Side-chain replacements in a nanobody directed at a Lactococcus petauri ArsC/Spx/MgsR family protein

A tyrosine on a helix was the only aromatic residue in the site studied on this ArsC/Spx/MgsR family protein from Lactococcus petauri. Around it lay a cluster of isoleucines, acidic residues of the same helix and a neighboring strand. The binder was a 114-residue nanobody, numbered sequentially here rather than by an antibody scheme. All structures and binding changes came from computational evaluation of predicted interfaces, not from measurement.

Target sequence: MIKVYIRIGCTSCYNTIDWFEKYKIKIKIIDINDITKRDLITALSYTTNGTRDLVKQRNRVTNKSRNKLKLLNEMNFNEGLCYLKSNTDILRSPIVLDKEKIVVGYNRDELRMFLSPEYKKCIIH

Starting nanobody sequence: DVQLQESGGGLVQAGGSLRLSCAASGSLNKFLKVGWWRQAPGKEREFVARIIGGSHIRLADSVKGRFTISIDSAENTLALQMNRLKPEDTAVYYCFAYSGDEYWGQGTQVTVSS

Here is the predicted structure of the unmutated complex.
């Protein structure tokens, strides 16, 4: 099951949903603030740069969020995981997650990997 | 537990208009997606129109330019304005809401006579 974690008002989230609808690929849409600890662990396991790949850039956020990002940089893995679960406002959106891969943000090139025959066979009648 | 109730279906001549309404027992603004699906006899249920995040609208190609979807936040209703109806629009129309769980109305019959 492909999960798409979205934030209301997020244009990239809506573009990503529209992309999946265009290709008739079934997804589960989830509010990003409801992301589970288990899914955060799974997402981090697919990243190249760990939490850096999942969080907003410091120069593009409010002062409150910037302070949260600074604190995160000083945390170990377990501390950081718990912190992200409690501070989902610093997560990038959308986060597309399945058993095998992650896509962060609206990225049509990376999304093309979902056009494989096995994903098309998962369309529910 | 959310309950959805459609109204406004009926019999109409081709070229006519109908307005469907869906009342929800809970606030429609809390759903990630709301919309309308329809099912004609002998066919699978098909997409008509939906709103994501209260503002991001998509309509099926077969109804673009003829149908309009909207939310009335004051009345807490989801509406489908159907203009220039054709016999192929004949179906049971279902209200749909999604917030991790799927909620469906019981459906309202729309019949378009030639």
């Amino acid at each position: 099951m492909i999960k798409v974690y979205i934030r209301i008002g997020c244009t990239s989230c809506y573009n990503t949903i529209d992309w999946f609808e265009k290709y008739k690929i079934k997804i589960k849409i989830i509010d990003i603030n409801d992301i589970t600890k288990r899914d955060l662990i799974t997402a981090l396991s697919y990243t190249t740069n760990g939490t850096r790949d999942l969080v907003k850039q410091r120069n593009r956020v409010t002062n409150k969020s910037r302070n949260k990002l600074k604190l995160l940089n000083e945390m170990n893995f377990n501390e950081g995981l718990c912190y992200l679960k409690s501070n989902t406002d610093i997560l990038r959106s959308p986060i597309v997650l399945d058993k095998e891969k992650i896509v962060v943000g609206y990225n049509r090139d990376e999304l093309r990997m979902f056009l494989s025959p096995e994903y098309k066979k998962c369309i529910i009648h | 537990d959310v309950q959805l109730q459609e109204s406004g279906g009926g019999l109409v001549q081709a070229g006519g208009s109908l307005r469907l309404s869906c009342a929800a027992s809970g606030s429609l603004n809390k759903f990630l997606k709301v919309g309308w699906w329809r099912q004609a006899p002998g066919k699978e249920r098909e997409f008509v129109a939906r709103i994501i995040g209260g503002s991001h609208i998509r309509l099926a190609d077969s109804v673009k330019g003829r149908f309009t979807i909207s939310i009335d936040s004051a009345e807490n209703t989801l509406a489908l304005q159907m203009n220039r109806l054709k016999p192929e629009d004949t179906a049971v129309y279902y209200c749909f809401a999604y917030s991790g769980d799927e909620y469906w109305g019981q459906g309202t019959q729309v019949t378009v006579s030639s």

The starting design met the target helix through CDR2, where Arg50, Ile52, His56 and Arg58 faced target Tyr14, Ile17, Asp18 and Glu21. Binder Leu32 in CDR1 and Tyr98 in CDR3 met the strand around target Ile29. Each design was made from the running best and compared with it. All replacements were in the nanobody.

The first design changed glycine 53 to valine in CDR2 and glycine 100 to glutamate in CDR3. Gly53 had grazed target Ile8 and Tyr14, and Gly100 had grazed target Lys28. The pair was predicted to be strongly deleterious, and no reliable complex emerged. Either larger side chain may have crowded the interface or restricted its loop.

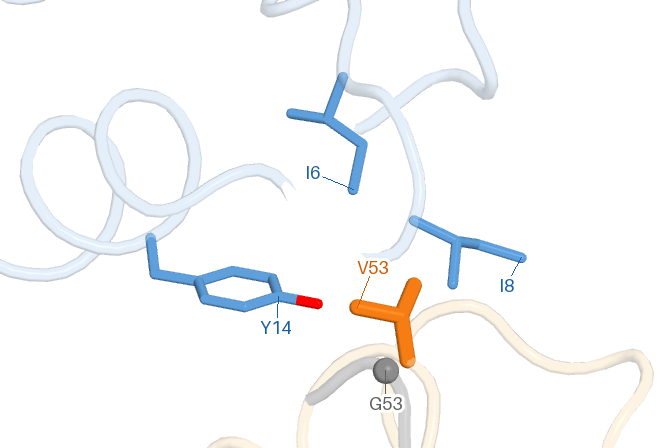
Glycine 53 to valine near target Ile6, Ile8 and Tyr14, with the old side chain gray, the new one orange and target residues blue. Throughout, dashed lines are the polar contacts of just the one model drawn; only those that persist from model to model count as bonds in the text.

Glycine 53 to isoleucine, again beside target Ile8 and Tyr14, was combined with tyrosine 98 to arginine. Tyr98 had rested on target Ile29 and hydrogen-bonded to its backbone. The predicted effect was strongly negative. The binder could not be placed with confidence, and the shares of the branched isoleucine and the lost ring were unresolved.

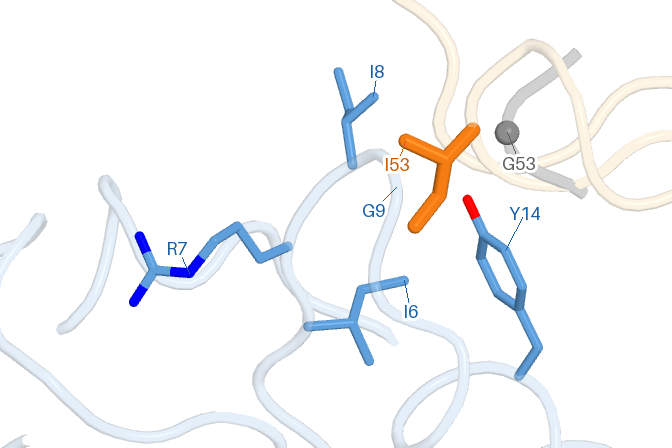
Glycine 53 to isoleucine near target Ile6, Arg7, Ile8, Gly9 and Tyr14.

Histidine 56 to tyrosine replaced a residue that lay against target Tyr14 and Asp18 and hydrogen-bonded to the latter. This was predicted to be deleterious. Tyr56 retained the same contacts, including the hydrogen bond, so they did not explain the loss. The smaller histidine ring may simply have fitted better.

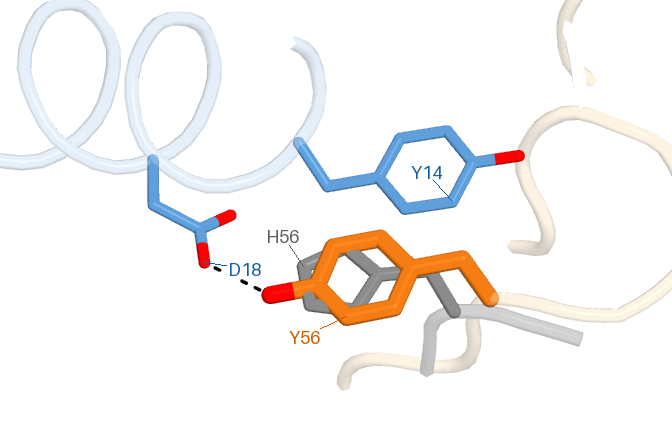
Histidine 56 to tyrosine beside target Tyr14 and Asp18.

Leucine 32 to alanine was paired with histidine 56 to leucine. Leu32 had covered target Ile29 and Ile30, while His56 had bonded to target Asp18. Together they had a large negative predicted effect, leaving the binding mode uncertain. Alanine offers little nonpolar surface and a leucine side chain cannot hydrogen-bond, so either could have been responsible.

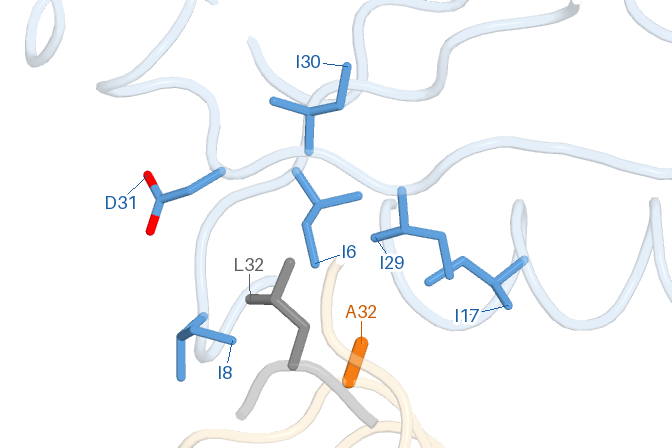
Leucine 32 to alanine near target Ile6, Ile8, Ile17, Ile29, Ile30 and Asp31.

Leucine 32 to aspartate and tyrosine 98 to glutamine altered the residues lying against target Ile29. The combination was predicted to be highly deleterious and gave no dependable structure. Burying a carboxylate among isoleucines is usually costly, which made Asp32 a plausible cause, although it was not tested alone.

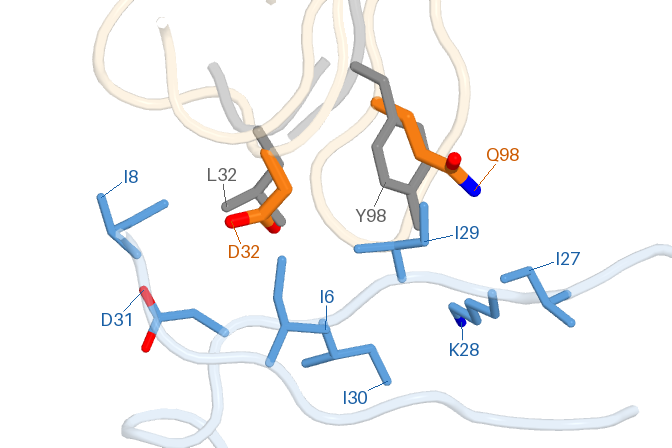
Leucine 32 to aspartate and tyrosine 98 to glutamine near target Ile6, Ile8 and Ile27 through Asp31.

Another design combined glycine 53 to alanine, arginine 58 to tyrosine and tyrosine 98 to arginine. The original residues had, respectively, brushed target Ile8 and Tyr14, formed a salt bridge with Glu21 and bonded to the Ile29 backbone. The predicted effect was sharply negative, with no trustworthy placement. Tyrosine cannot supply the charge that paired with Glu21, but this was only one possible cause.

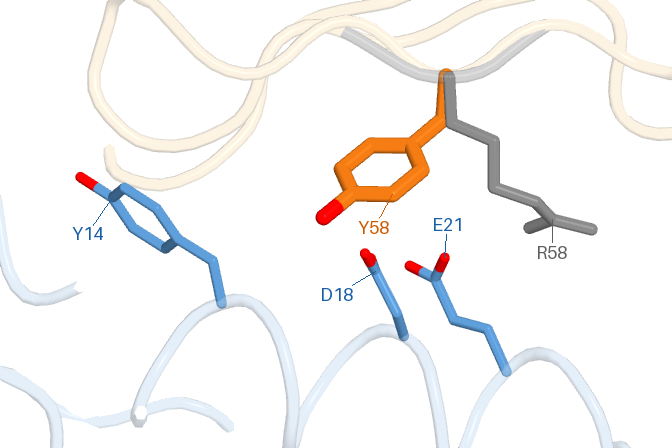
Arginine 58 to tyrosine, overlaid on the earlier design's pose, near target Tyr14, Asp18 and Glu21.

Tyrosine 98 to arginine was then made alone, at the contact with target Ile29 and its backbone. It was predicted to be deleterious. Arg98 only skimmed target Ile27 and Ile29 and lacked the hydrogen bond, and a new contact between binder Leu32 and target Ile6 evidently did not compensate. The loss was milder than in the earlier designs containing Arg98, suggesting that their other replacements had added to the damage.

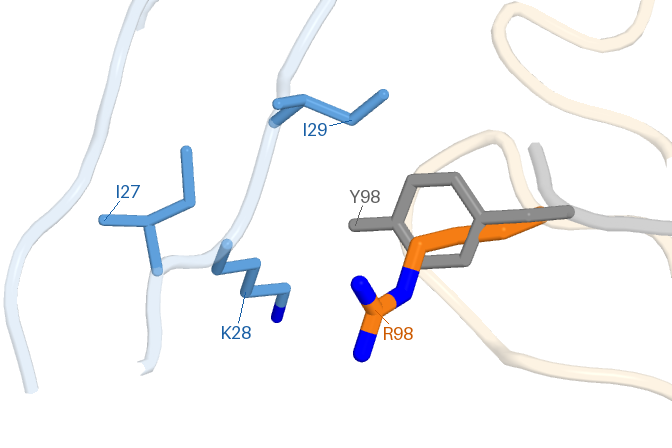
Tyrosine 98 to arginine beside target Ile27, Lys28 and Ile29.

Lysine 33 to arginine in CDR1 was introduced with glycine 53 to phenylalanine and tyrosine 98 to histidine. Lys33 had lightly touched target Glu21 and Ile29, Gly53 had been near Ile8 and Tyr14, and Tyr98 had bonded to Ile29. The predicted effect was negative.

Arg33 formed a salt bridge with target Glu21 and lay against Ile29, while Phe53 reached target Ile6, Arg7, Ile8 and Tyr14. His98 kept the backbone bond and also met target Lys28. Elsewhere, binder Leu32 reached target Asp31 and binder Gly100 bonded to the Ile29 backbone, but binder His56 lost its packing against target Asp18. That loss may have mattered, though the contacts gave no clear explanation.

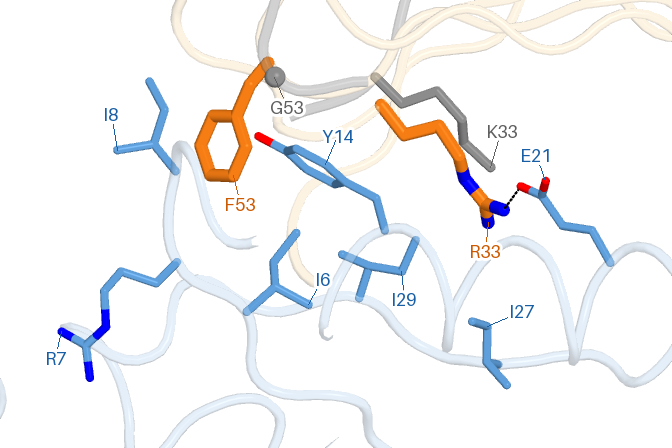
Glycine 53 to phenylalanine and lysine 33 to arginine near target Ile6, Arg7, Ile8, Tyr14, Glu21, Ile27 and Ile29.

Arginine 58 to glutamate reversed the charge of a residue salt-bridged to target Glu21. This single replacement was predicted to be severely deleterious, and the complex became uncertain. An attraction had probably turned into repulsion from the acidic helix face.

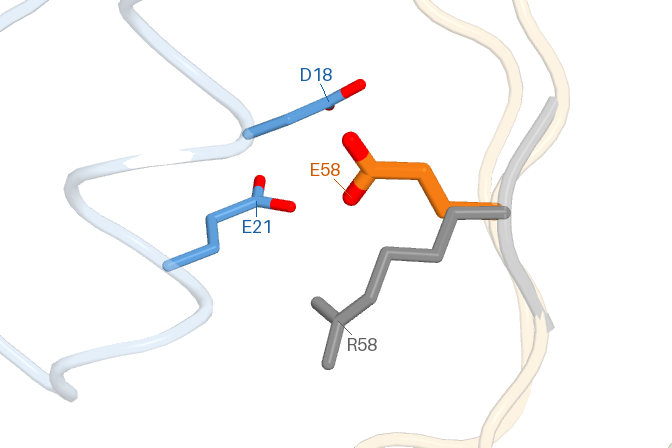
Arginine 58 to glutamate, overlaid on the earlier design's pose, near target Asp18 and Glu21.

Leucine 32 to phenylalanine, glycine 53 to tyrosine and arginine 58 to lysine were tested together. The old residues had faced target Ile29 and Ile30, Ile8 and Tyr14, and Glu21, respectively. A large negative effect was predicted, without a reliable arrangement of the chains. The new rings may have been too bulky together, or lysine may have reproduced arginine's bonding geometry poorly.

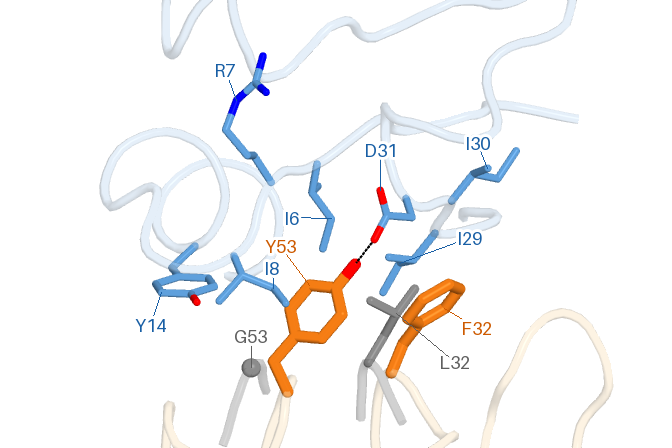
Leucine 32 to phenylalanine and glycine 53 to tyrosine near target Ile6, Arg7, Ile8, Tyr14 and Ile29 through Asp31.

The next design carried leucine 32 to serine, arginine 50 to aspartate and glycine 53 to proline. Arg50 had formed salt bridges with target Asp18 and Glu21, while Leu32 and Gly53 had faced the isoleucine cluster. The set was predicted to be strongly deleterious and yielded no credible pose. Lost nonpolar surface, charge repulsion and a constrained loop were all possible contributors.

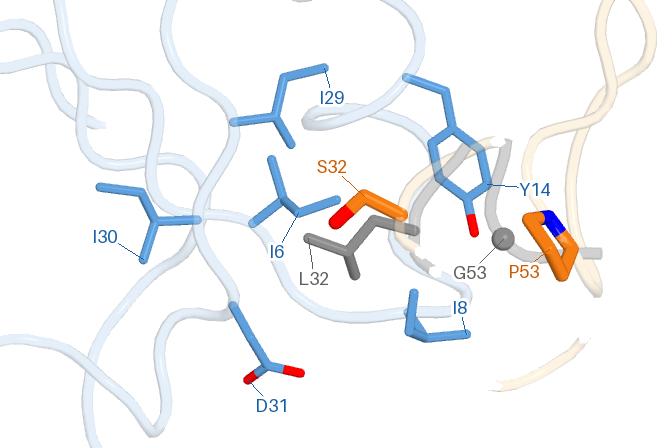
Leucine 32 to serine and glycine 53 to proline, overlaid on the earlier design's pose, near target Ile6, Ile8, Tyr14 and Ile29 through Asp31.

Lysine 33 to arginine was also examined alone, where the lysine had made slight contact with target Glu21 and Ile29. Its predicted effect was strongly negative, and the binder's position was unresolved. The salt bridge seen earlier with Arg33 may therefore have depended on the accompanying replacements. Why so conservative a change cost so much was unclear.

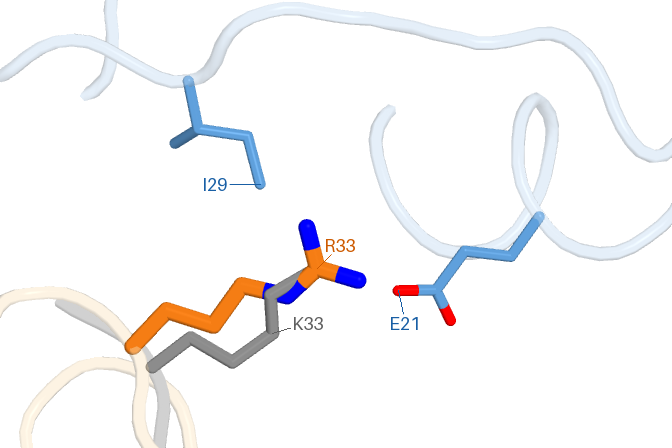
Lysine 33 to arginine near target Glu21 and Ile29.

Histidine 56 to valine, tyrosine 98 to aspartate and glycine 100 to histidine affected contacts with target Tyr14 and Asp18, Ile29, and Lys28, respectively. This design was predicted to be highly deleterious, with no well-defined complex. It may have disturbed hydrogen bonds on both the helix and the strand.

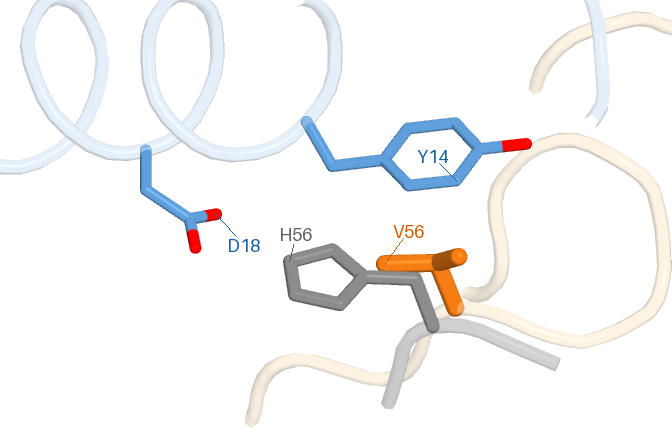
Histidine 56 to valine near target Tyr14 and Asp18.

Tyrosine 98 to phenylalanine removed only the hydroxyl from the residue bonded to the target Ile29 backbone. The predicted effect was large and negative, and no pose could be trusted. Arg98 had lost the same bond at a smaller cost, so the position may have favored a polar tip more than that particular bond.

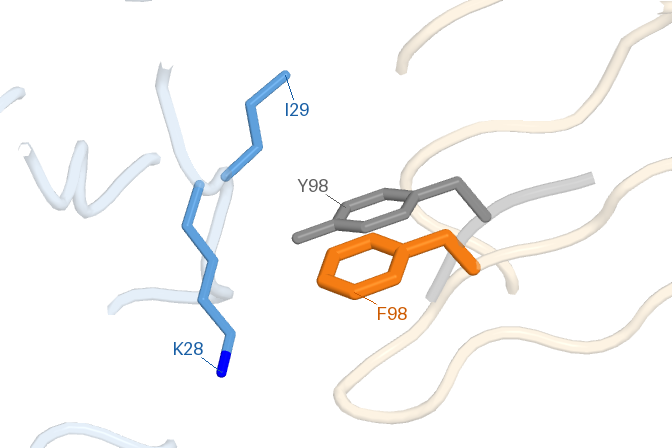
Tyrosine 98 to phenylalanine near target Lys28 and Ile29.

Tyrosine 98 to glutamine was paired with serine 99 to histidine. Tyr98 had engaged target Ile29, whereas Ser99 had no consistent target contact. The pair was predicted to be beneficial and became the running best, the first to displace the starting design.

Gln98 only brushed target Ile27, Lys28 and Ile29, but His99 hydrogen-bonded to target Asp34. Binder Leu32 also gained contacts with target Ile6, Ile8 and Asp31. The new bond and a deeper seating of the leucine could account for the gain, though neither replacement could be credited separately.

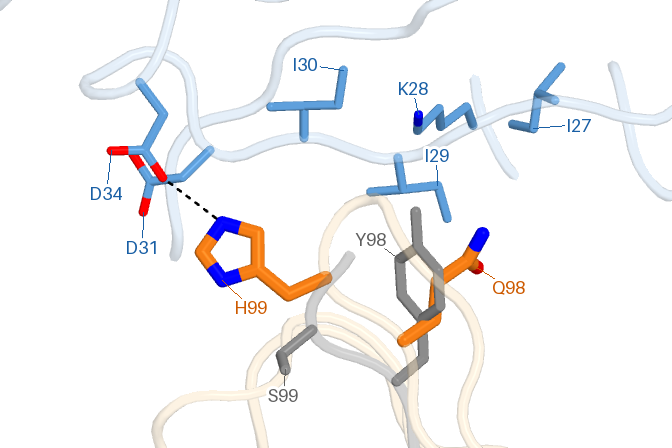
Tyrosine 98 to glutamine and serine 99 to histidine near target Ile27 through Asp31 and Asp34.

On this background, arginine 50 to glutamate, glycine 53 to alanine and histidine 99 to phenylalanine were combined. Arg50 had paired with target Asp18 and Glu21, Gly53 had bordered Ile8 and Tyr14, and His99 had bonded to Asp34. The changes were predicted to be severely deleterious, and no dependable interface remained. Repulsion of Glu50 and loss of the histidine's bond were both plausible reasons.

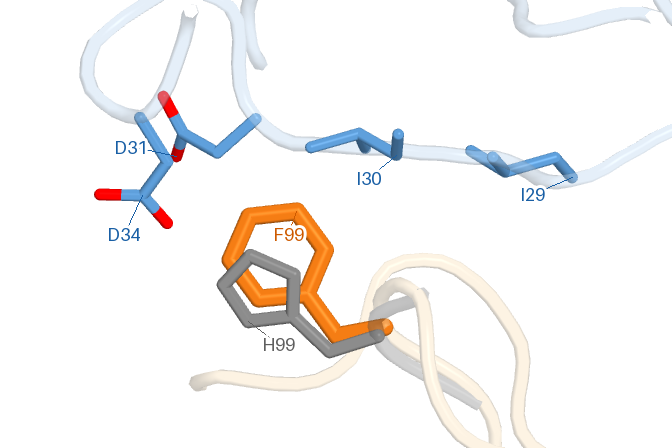
Histidine 99 to phenylalanine, overlaid on the earlier design's pose, near target Ile29, Ile30, Asp31 and Asp34.

Leucine 32 to isoleucine was tested with glutamate 102 to proline in CDR3. Leu32 now contacted target Ile6, Ile8, Ile29, Ile30 and Asp31, while Glu102 grazed target Lys26. The predicted effect was negative. Ile32 kept the same partners and Pro102 had no lasting contact. Binder Lys33 gained packing against target Ile29, and binder His99 bonded to the target Asp31 backbone. The cost may have lain in isoleucine's different branching, proline's rigidity or the loss of a charge near Lys26.

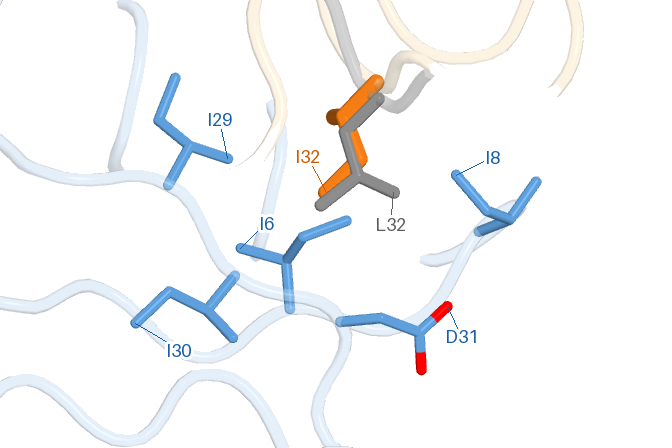
Leucine 32 to isoleucine among target Ile6, Ile8, Ile29, Ile30 and Asp31.

Leucine 28 to isoleucine and lysine 30 to serine, both in CDR1, accompanied isoleucine 52 to leucine. Only Ile52 had made consistent contact, against target Tyr14 and Ile17. The design was predicted to be beneficial, and all three replacements were carried forward. Leu52 kept the same partners, binder Ile28 and Ser30 stayed off the interface, and binder Lys33 settled against target Ile29. A better fit on the helix or a subtle shift in CDR1 could have been responsible.

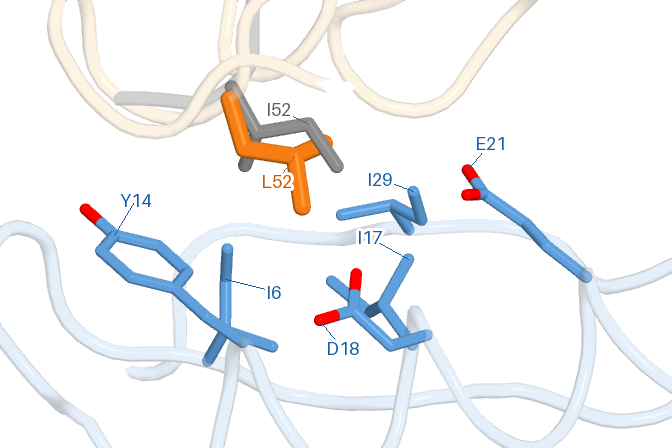
Isoleucine 52 to leucine near target Ile6, Tyr14, Ile17, Asp18, Glu21 and Ile29.

Phenylalanine 31 to leucine changed a CDR1 residue with no persistent target contact. The predicted effect was positive, and the replacement was kept. Leu31 also stayed clear of the target, so direct contacts did not explain the gain. It may have influenced how the loop presented binder Leu32 and Lys33.

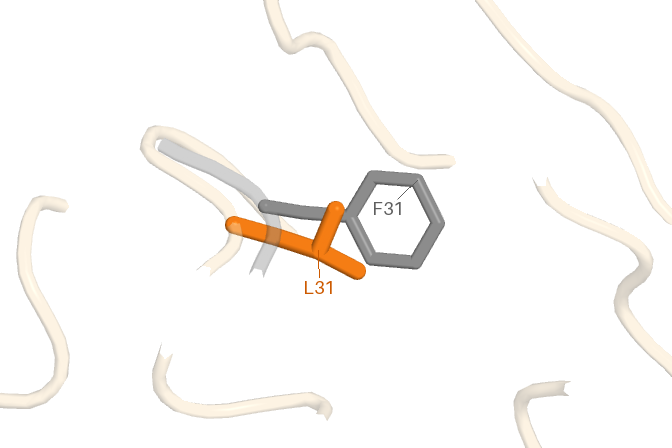
Phenylalanine 31 to leucine, with no target residue close enough to be drawn.

That design was the best overall. It differed from the start at Ile28, Ser30, Leu31, Leu52, Gln98 and His99, and the combined predicted effect on binding was strongly positive.

Final nanobody sequence: DVQLQESGGGLVQAGGSLRLSCAASGSINSLLKVGWWRQAPGKEREFVARILGGSHIRLADSVKGRFTISIDSAENTLALQMNRLKPEDTAVYYCFAQHGDEYWGQGTQVTVSS

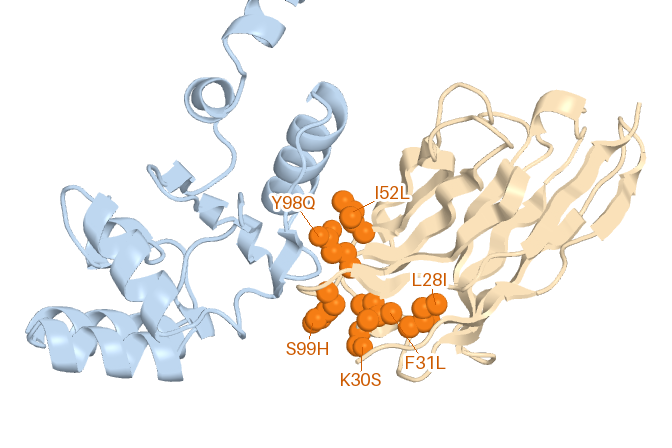
The final complex, with the target pale blue, the binder pale orange and side chains that differ from the start as orange spheres.

The final interface was predicted with confidence. Binder Lys33 now formed a salt bridge with target Glu21, and binder Asp101 formed one with target Lys28. Binder Gln98 bonded to the target Ile27 backbone and lay against Ile29, while binder Gly100 made a backbone-to-backbone bond with Ile29. His99 was no longer among the main contacts, so its bond to target Asp34 may not have been essential.

Overall, the predictions favored leucine at binder position 32 among the target isoleucines, and an aliphatic residue at 52 against target Tyr14 and Ile17. The acidic helix face was best served by binder Arg50, Arg58 and Lys33, with His56 bonding to target Asp18. Along the target strand, they favored the polar Gln98 and His99 pair, with Gly100 and Asp101 retained. In CDR1, leucine was preferred to phenylalanine at 31.

The predictions argued against glutamate at 58, arginine at 33, tyrosine at 56, and phenylalanine or arginine at 98. Acidic residues at 50 and every replacement of Leu32, Gly53 or Gly100 also appeared only in designs that fared worse, but always alongside other changes, so the evidence for avoiding them was weaker.